# Side-chain replacements in a nanobody against an XRE family regulator

The target was a DNA-binding transcriptional regulator of the XRE family from Bacillales, and the sequence used may represent one domain of it. Its site was a mostly helical surface with hydrophobic side chains among charged ones.

Target sequence: MGLTLKQARQLAGLTQKEVAEVLGVHTHTYMKWERNPEEMSVGTAKQFSRIVKVEVNEIFFEDQSNLIRQNGGEQYVG

Starting nanobody (VHH): EVQLVESGGGVVQPGGSLRLSCVASRILSDDDVMAWYRQTPGNQRDWLATIWGDGTTNYADSVKGRFTVSRDNAKNTVYLQMNSLRPEDTALYYCRDIVDGYWGQGTLVTVSS

The predicted pose of the binder on its target:
Amino acid sequence: MGLTLKQARQLAGLTQKEVAEVLGVHTHTYMKWERNPEEMSVGTAKQFSRIVKVEVNEIFFEDQSNLIRQNGGEQYVG
Amino acid sequence: EVQLVESGGGVVQPGGSLRLSCVASRILSDDDVMAWYRQTPGNQRDWLATIWGDGTTNYADSVKGRFTVSRDNAKNTVYLQMNSLRPEDTALYYCRDIVDGYWGQGTLVTVSS
């Protein structure tokens, strides 16, 4: 199952402001990432995945293609 | 349910220091993201600092250079070292488990002469 950044954040019960603060970025920057998730660095994507409890490889960045996106390439245990 | 208990608040003079502790009721691991906030009456809680499992930290501009967040997973504890305190730092301080969404009850810090 794949989720957008927005869907993952909403399921975690976090506002855009809350996520931005935790990640140490301005809210506007995070909002831009929700529209253009490919602009998020691998390191930031890993941080985001921790706070929303969704593996990076389960986040959709575009229609149907992004479950197999190879950024990072790591397999999570557990 | 996770319980978070803050302690270490008190009354201190301007320029003074305090160390706050937040003890979690479960084992903290590298997957946990912990944060400190503060709140004055009638206002929203303000984010102050985040500490990640790998030790990475982020700070609000208002406290950067004065406050240091740290963690000791063996003691299930997150700390906030507050230096160079100012009257505007007077607030109720909360720790938060970001991943699971739990808040502590808060500890009061009063900075006054």
């Amino acid at each position: 199952m794949g989720l957008t950044l927005k869907q993952a954040r909403q399921l975690a019960g976090l506002t855009q402001k809350e996520v931005a603060e935790v990640l140490g970025v301005h809210t506007h920057t995070y909002m831009k990432w929700e529209r253009n998730p490919e602009e998020m660095s691998v390191g930031t994507a890993k941080q985001f995945s921790r706070i929303v409890k969704v593996e990076v490889n389960e986040i959709f960045f575009e229609d149907q293609s992004n479950l197999i996106r190879q950024n990072g390439g790591e397999q999570y245990v557990g | 349910e996770v319980q978070l208990v803050e302690s270490g608040g008190g009354v201190v003079q301007p320029g003074g220091s305090l160390r706050l502790s937040c003890v979690a009721s479960r084992i903290l691991s590298d997957d946990d993201v912990m944060a400190w906030y503060r709140q004055t009456p009638g206002n929203q809680r303000d984010w102050l600092a985040t500490i990640w499992g790998d030790g990475t930290t982020n700070y609000a501009d208002s406290v950067k250079g004065r406050f240091t967040v740290s963690r000791d997973n063996a003691k299930n504890t997150v700390y906030l070292q507050m230096n160079s305190l100012r009257p505007e730092d007077t607030a109720l301080y909360y720790c938060r488990d970001i991943v699971d969404g739990y808040w502590g009850q808060g500890t009061l810090v009063t900075v006054s002469s």

Residues are numbered sequentially along each chain, not by an antibody convention. All structures and outcomes described here were computed, and none was measured.

In the starting model, the nanobody's CDR2 residues Thr50 and Trp52 met target Val22, and its Asn58 lay against target Gly24. Val33 of CDR1 touched target Ile51, and framework Trp47 rested on target Glu21. In CDR3, Ile98 and Val99 made packing contacts, while Arg96 and Asp100 formed salt bridges with target Glu18 and Lys53, respectively.

Every replacement was made in the nanobody, and each mutant was built from and compared with the incumbent, the best design up to that point.

## Mutant 1: p.Thr50Tyr

The replacement p.Thr50Tyr was strongly disfavored by the calculation. In CDR2, Thr50 had nestled against target Val22 and hydrogen-bonded to its backbone, whereas the mutant could not be placed reliably. Tyrosine also has a hydroxyl, but at the end of a ring that was probably too large for this space.

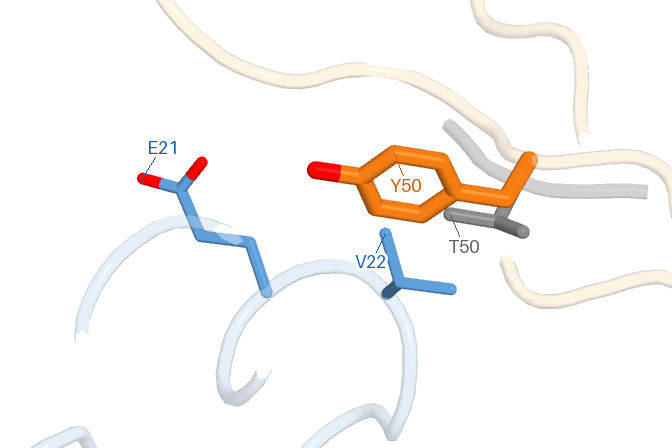
The p.Thr50Tyr replacement near target Glu21 and Val22, with the old side chain gray, the new one orange and target residues blue. The close-ups each come from a single predicted structure, whose polar contacts are dashed; the discussion ignores those that don't recur across predictions.

## Mutant 2: p.Trp52Asn and p.Asp100Trp

Together, p.Trp52Asn and p.Asp100Trp were predicted to weaken binding greatly. Trp52 had covered target Val22, Leu23, Gln47 and Ile51, and Asp100 had paired with target Lys53. No dependable pose remained, and the lost ring could not be separated from the lost charge as a cause.

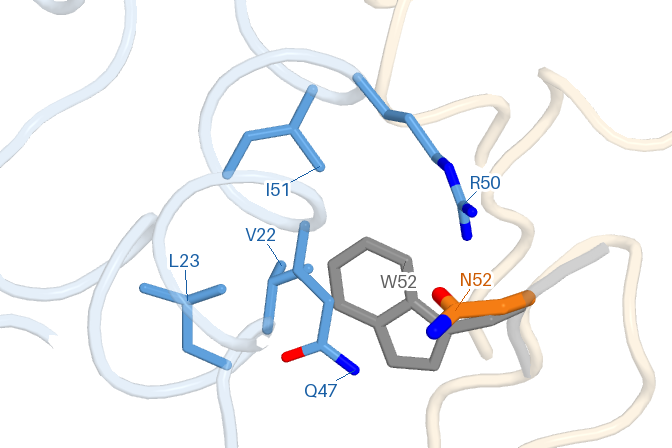
The p.Trp52Asn replacement, overlaid on the earlier pose, with target Val22, Leu23, Gln47 and Ile51.

## Mutant 3: p.Thr50Trp

For p.Thr50Trp, the predicted effect was strongly negative. Threonine's close approach to target Val22 gave way to an uncertain binding mode. As with tyrosine, a bulky ring plausibly kept CDR2 away from the target backbone.

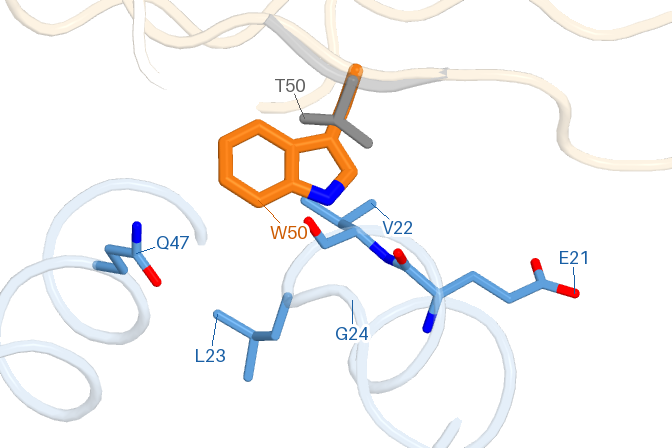
The p.Thr50Trp replacement, overlaid on the earlier pose, with target Glu21, Val22, Leu23 and Gly24.

## Mutant 4: p.Val33Leu

The calculation heavily disfavored p.Val33Leu. Val33 had touched target Ile51, but leucine yielded no credible complex. The contacts did not explain so large a response to a conservative change, although crowding was one possibility.

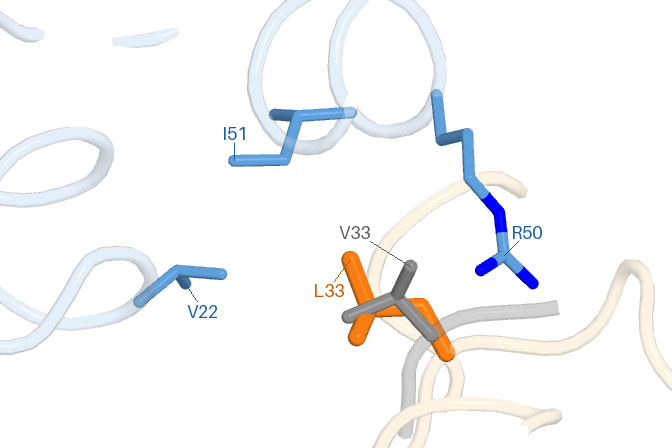
The p.Val33Leu replacement near target Val22, Arg50 and Ile51.

## Mutant 5: p.Asp54Asn and p.Ile98Val

Combining p.Asp54Asn with p.Ile98Val left predicted binding essentially unchanged, and the incumbent stayed. Asp54 of CDR2 had only grazed target Arg50, and asparagine made no persistent contact. Val98 reached target Val22 and Ile51 just as isoleucine had, suggesting that the extra methyl group contributed little.

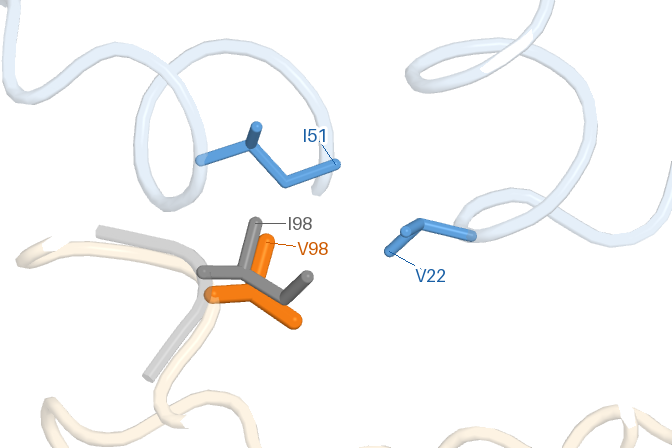
The p.Ile98Val replacement beside target Val22 and Ile51.

## Mutant 6: p.Trp52Thr

On its own, p.Trp52Thr was predicted to weaken binding sharply. The indole had spanned target Val22, Leu23, Gln47 and Ile51, and without it the model found no convincing pose. Threonine presumably offered too little surface to cover this largely hydrophobic patch.

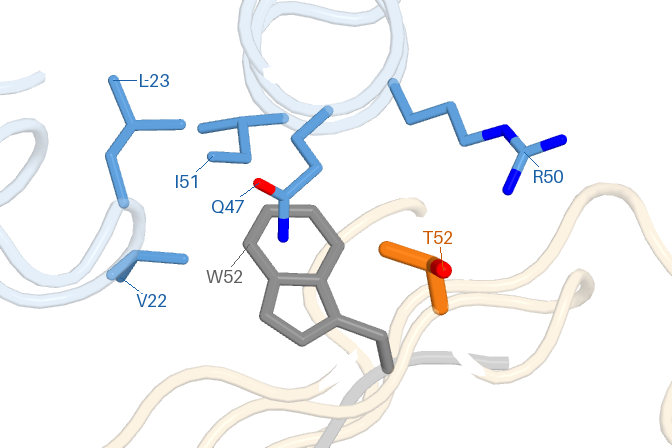
The p.Trp52Thr replacement facing target Val22, Leu23, Gln47 and Ile51.

## Mutant 7: p.Thr50Asn and p.Asp54Gly

The pair p.Thr50Asn and p.Asp54Gly was favored by the calculation and became the incumbent. Asn50 preserved threonine's packing and hydrogen bond at target Val22, while Gly54 gave up the marginal contact with target Arg50. Nanobody Trp52 gained a hydrogen bond to the backbone of target Val22 but left target Leu23, and nanobody Val33 lost target Ile51.

A compact amide suits an exposed backbone, and glycine allows a loop more conformations. Either might have helped CDR2 settle, so neither could be credited alone.

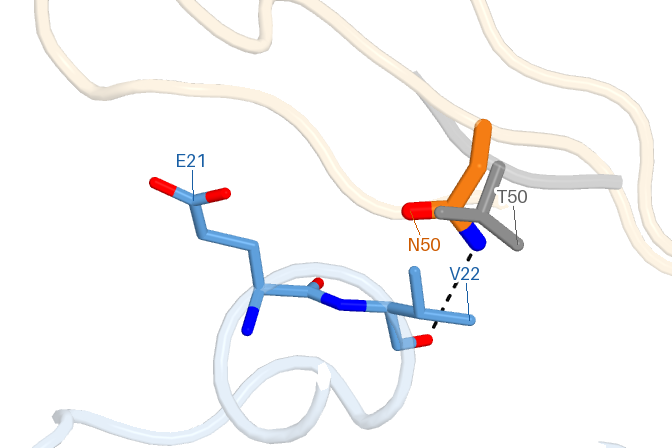
The p.Thr50Asn replacement beside target Glu21 and Val22.

## Mutant 8: p.Ile98Phe

The predicted effect of p.Ile98Phe was positive. In the incumbent, Ile98 had touched only target Val22, whereas phenylalanine also reached target Leu14, Glu18 and Ile51. Nanobody Asp31, in CDR1, gained a salt bridge with target Arg50. The broad ring apparently filled a hydrophobic surface that isoleucine had left partly uncovered. This mutant became the incumbent, retaining Asn50 and Gly54.

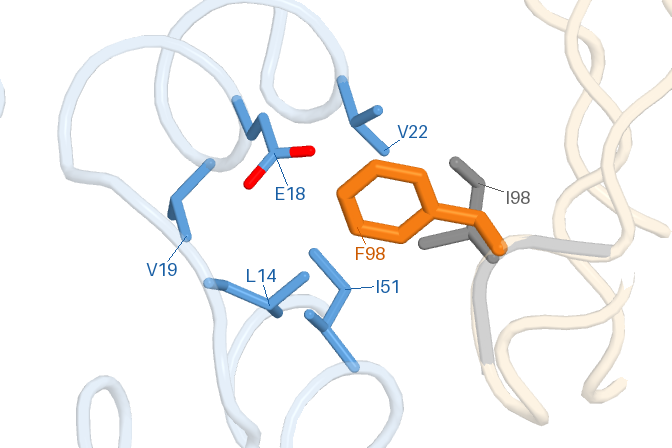
The p.Ile98Phe replacement among target Leu14, Glu18, Val19, Val22 and Ile51.

## Mutant 9: p.Asn50Leu

With p.Asn50Leu, predicted binding weakened greatly. Asn50 had touched target Val22 and hydrogen-bonded to its backbone, and the mutant had no trustworthy pose. Leucine is close to asparagine in size but has no polar group, suggesting that this position needed hydrogen bonding as well as a compact shape.

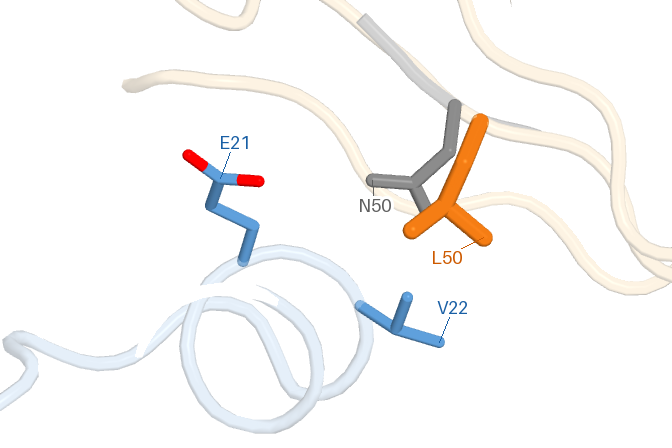
The p.Asn50Leu replacement near target Glu21 and Val22.

## Mutant 10: p.Trp52Thr and p.Asn58Gln

The calculation strongly disfavored p.Trp52Thr combined with p.Asn58Gln. Both original residues had hydrogen-bonded to the backbone of target Val22, with Trp52 also covering target Val22, Gln47 and Ile51 and Asn58 meeting target Gly24. The mutant's placement was unresolved. Because Thr52 alone had been very unfavorable earlier, little could be learned about Gln58.

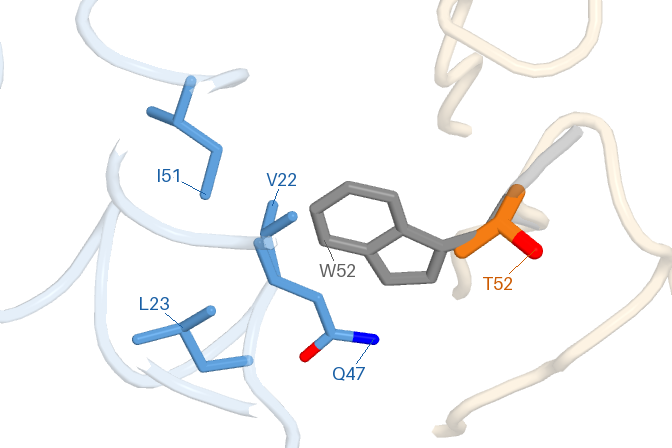
The p.Trp52Thr replacement, overlaid on the earlier pose, with target Val22, Leu23, Gln47 and Ile51.

## Mutant 11: p.Phe98Trp and p.Asp100Glu

Introducing p.Phe98Trp and p.Asp100Glu had a negative predicted effect. Trp98 kept phenylalanine's contacts with target Leu14, Glu18, Val22 and Ile51, and Glu100 kept the salt bridge to target Lys53. Nanobody Val99 gained a backbone hydrogen bond to that lysine, but nanobody Arg96 lost its salt bridge with target Glu18. Either larger side chain may have shifted CDR3 enough to break this pairing.

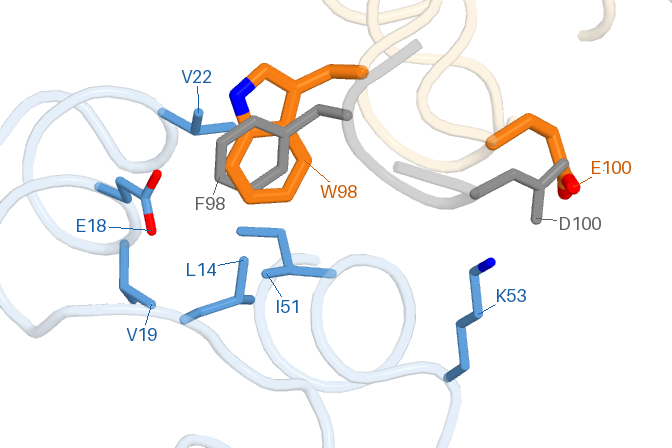
The p.Phe98Trp and p.Asp100Glu replacements with target Leu14, Glu18, Val22, Ile51 and Lys53.

## Mutant 12: p.Arg96Gln and p.Phe98Leu

A large weakening of binding was predicted for p.Arg96Gln with p.Phe98Leu. Glutamine made no lasting contact in place of the salt bridge to target Glu18, and leucine retained only target Val22 from the ring's footprint. Nanobody Val99 and Asp100 also let go of target Lys53, and nanobody Val33 lost its contact with target Val22. Removing the charge and ring together seemed to loosen much of CDR3.

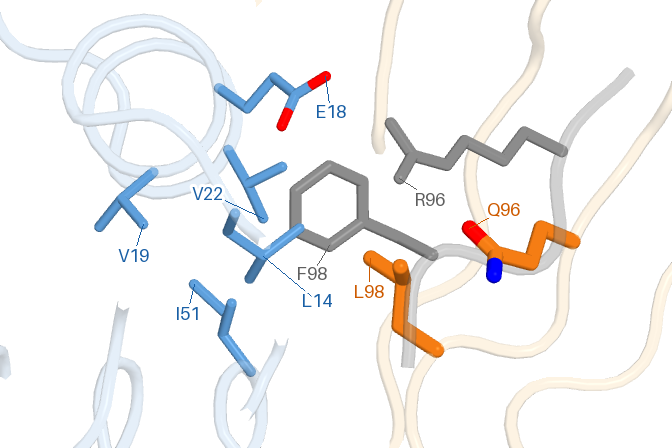
The p.Arg96Gln and p.Phe98Leu replacements near target Leu14, Glu18, Val22 and Ile51.

## Mutant 13: p.Asp30Gln and p.Trp52Gln

For p.Asp30Gln with p.Trp52Gln, the predicted effect was markedly negative, and no reliable complex emerged. Asp30 of CDR1 had merely brushed target Arg50, whereas Trp52 had both packed and hydrogen-bonded at the heart of the site. Losing the indole was the likelier cause, though this pair did not isolate it.

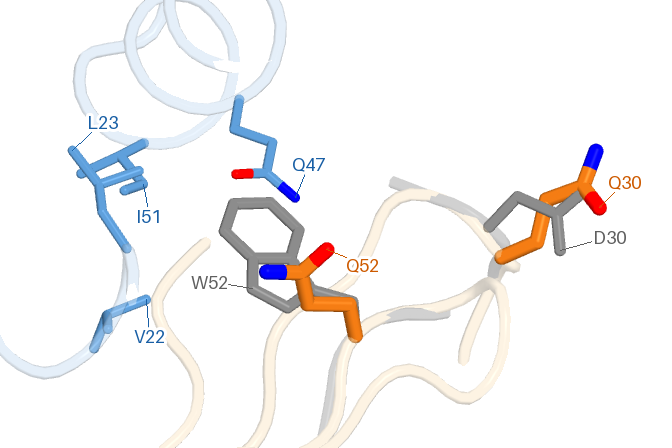
The p.Asp30Gln and p.Trp52Gln mutant, overlaid on the earlier pose, with target Val22, Leu23, Gln47 and Ile51.

## Mutant 14: p.Arg96Leu

The single replacement p.Arg96Leu was disfavored by the calculation. Leucine could not reproduce the salt bridge to target Glu18 and found no stable partner. Nanobody Asp31 traded its salt bridge with target Arg50 for a backbone hydrogen bond, while nanobody Val99 gained packing against that arginine and a backbone hydrogen bond to target Lys53. These gains apparently did not make up for the lost charge pairing.

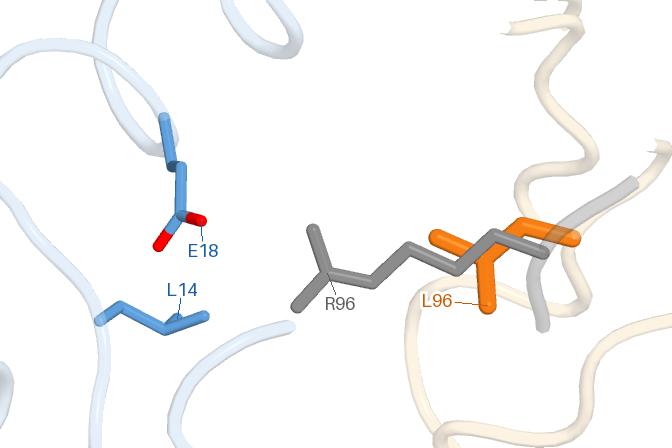
The p.Arg96Leu replacement near target Leu14 and Glu18.

## Mutant 15: p.Asn50Val and p.Trp52His

Jointly, p.Asn50Val and p.Trp52His were predicted to weaken binding severely. Both original residues had touched target Val22 and hydrogen-bonded to its backbone, and the mutant could not be positioned with confidence. Valine's side chain cannot hydrogen-bond and histidine covers less area than tryptophan, so either could have been responsible.

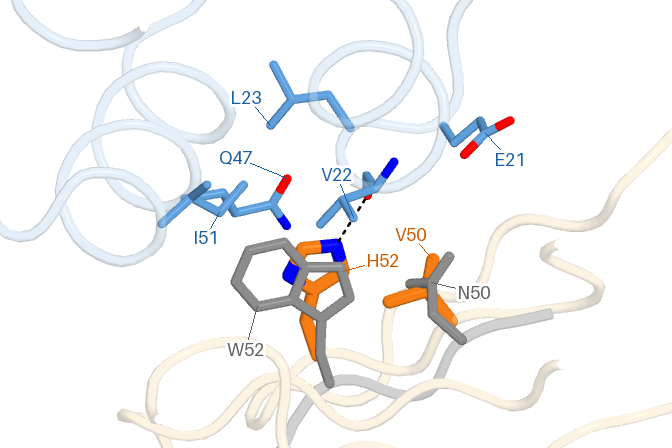
The p.Asn50Val and p.Trp52His replacements near target Glu21, Val22, Leu23, Gln47 and Ile51.

## Mutant 16: p.Trp52Ser and p.Phe98Val

The combination of p.Trp52Ser and p.Phe98Val was heavily disfavored by the calculation. The two rings had shared target Val22 and Ile51, and their small substitutes gave no well-defined pose. Valine at nanobody position 98 had been tolerated in mutant 5, but there it replaced isoleucine and Trp52 was still present.

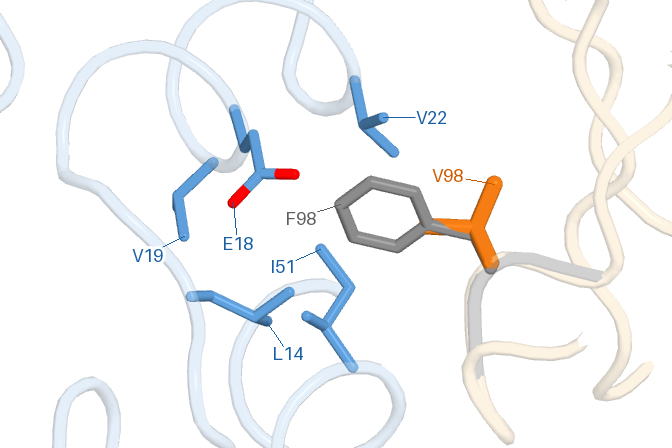
The p.Phe98Val replacement, overlaid on the earlier pose, with target Leu14, Glu18, Val22 and Ile51.

## Mutant 17: p.Phe98Met

The predicted effect of p.Phe98Met was negative. Methionine kept the contact with target Val22 but lost target Leu14, Glu18 and Ile51. Hydrophobicity alone therefore seemed insufficient, with a flexible chain covering this surface less well than a flat ring.

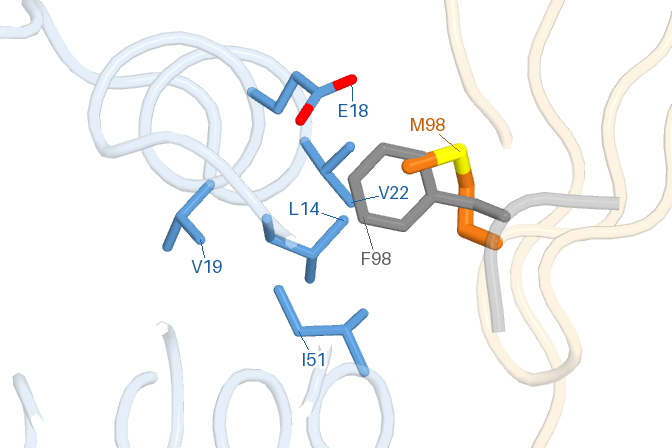
The p.Phe98Met replacement among target Leu14, Glu18, Val22 and Ile51.

## The final design

Mutant 8, carrying p.Thr50Asn, p.Asp54Gly and p.Ile98Phe, was the best design overall. The calculation favored it over the starting nanobody, with moderate confidence in the interface.

Final sequence: EVQLVESGGGVVQPGGSLRLSCVASRILSDDDVMAWYRQTPGNQRDWLANIWGGGTTNYADSVKGRFTVSRDNAKNTVYLQMNSLRPEDTALYYCRDFVDGYWGQGTLVTVSS

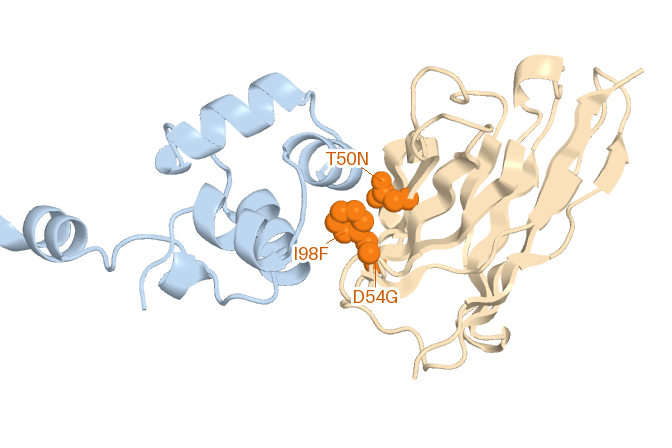
The final complex, with the target pale blue, the nanobody pale orange and side chains that differ from the start shown as orange spheres.

## What the predictions favored

The predictions favored a binder that enclosed target Val22, covering its side chain and hydrogen-bonding to its backbone. Nanobody Trp52 did both in the final model, and every mutant lacking it was strongly disfavored. Nanobody position 50 suited a small polar residue, asparagine or threonine, with Asn58 bonding to the same target residue. At nanobody position 98, phenylalanine was the best option tried, spanning target Leu14, Glu18, Val22 and Ile51.

Around this core, the favored design matched charges: nanobody Arg96 with target Glu18, Asp31 with target Arg50, and Asp100 with target Lys53. Only the arginine's contribution was tested by a single replacement.

The predictions argued against bulky or nonpolar residues at nanobody position 50, smaller residues at 52, leucine at 33, methionine in place of Phe98, and removal of the positive charge at 96.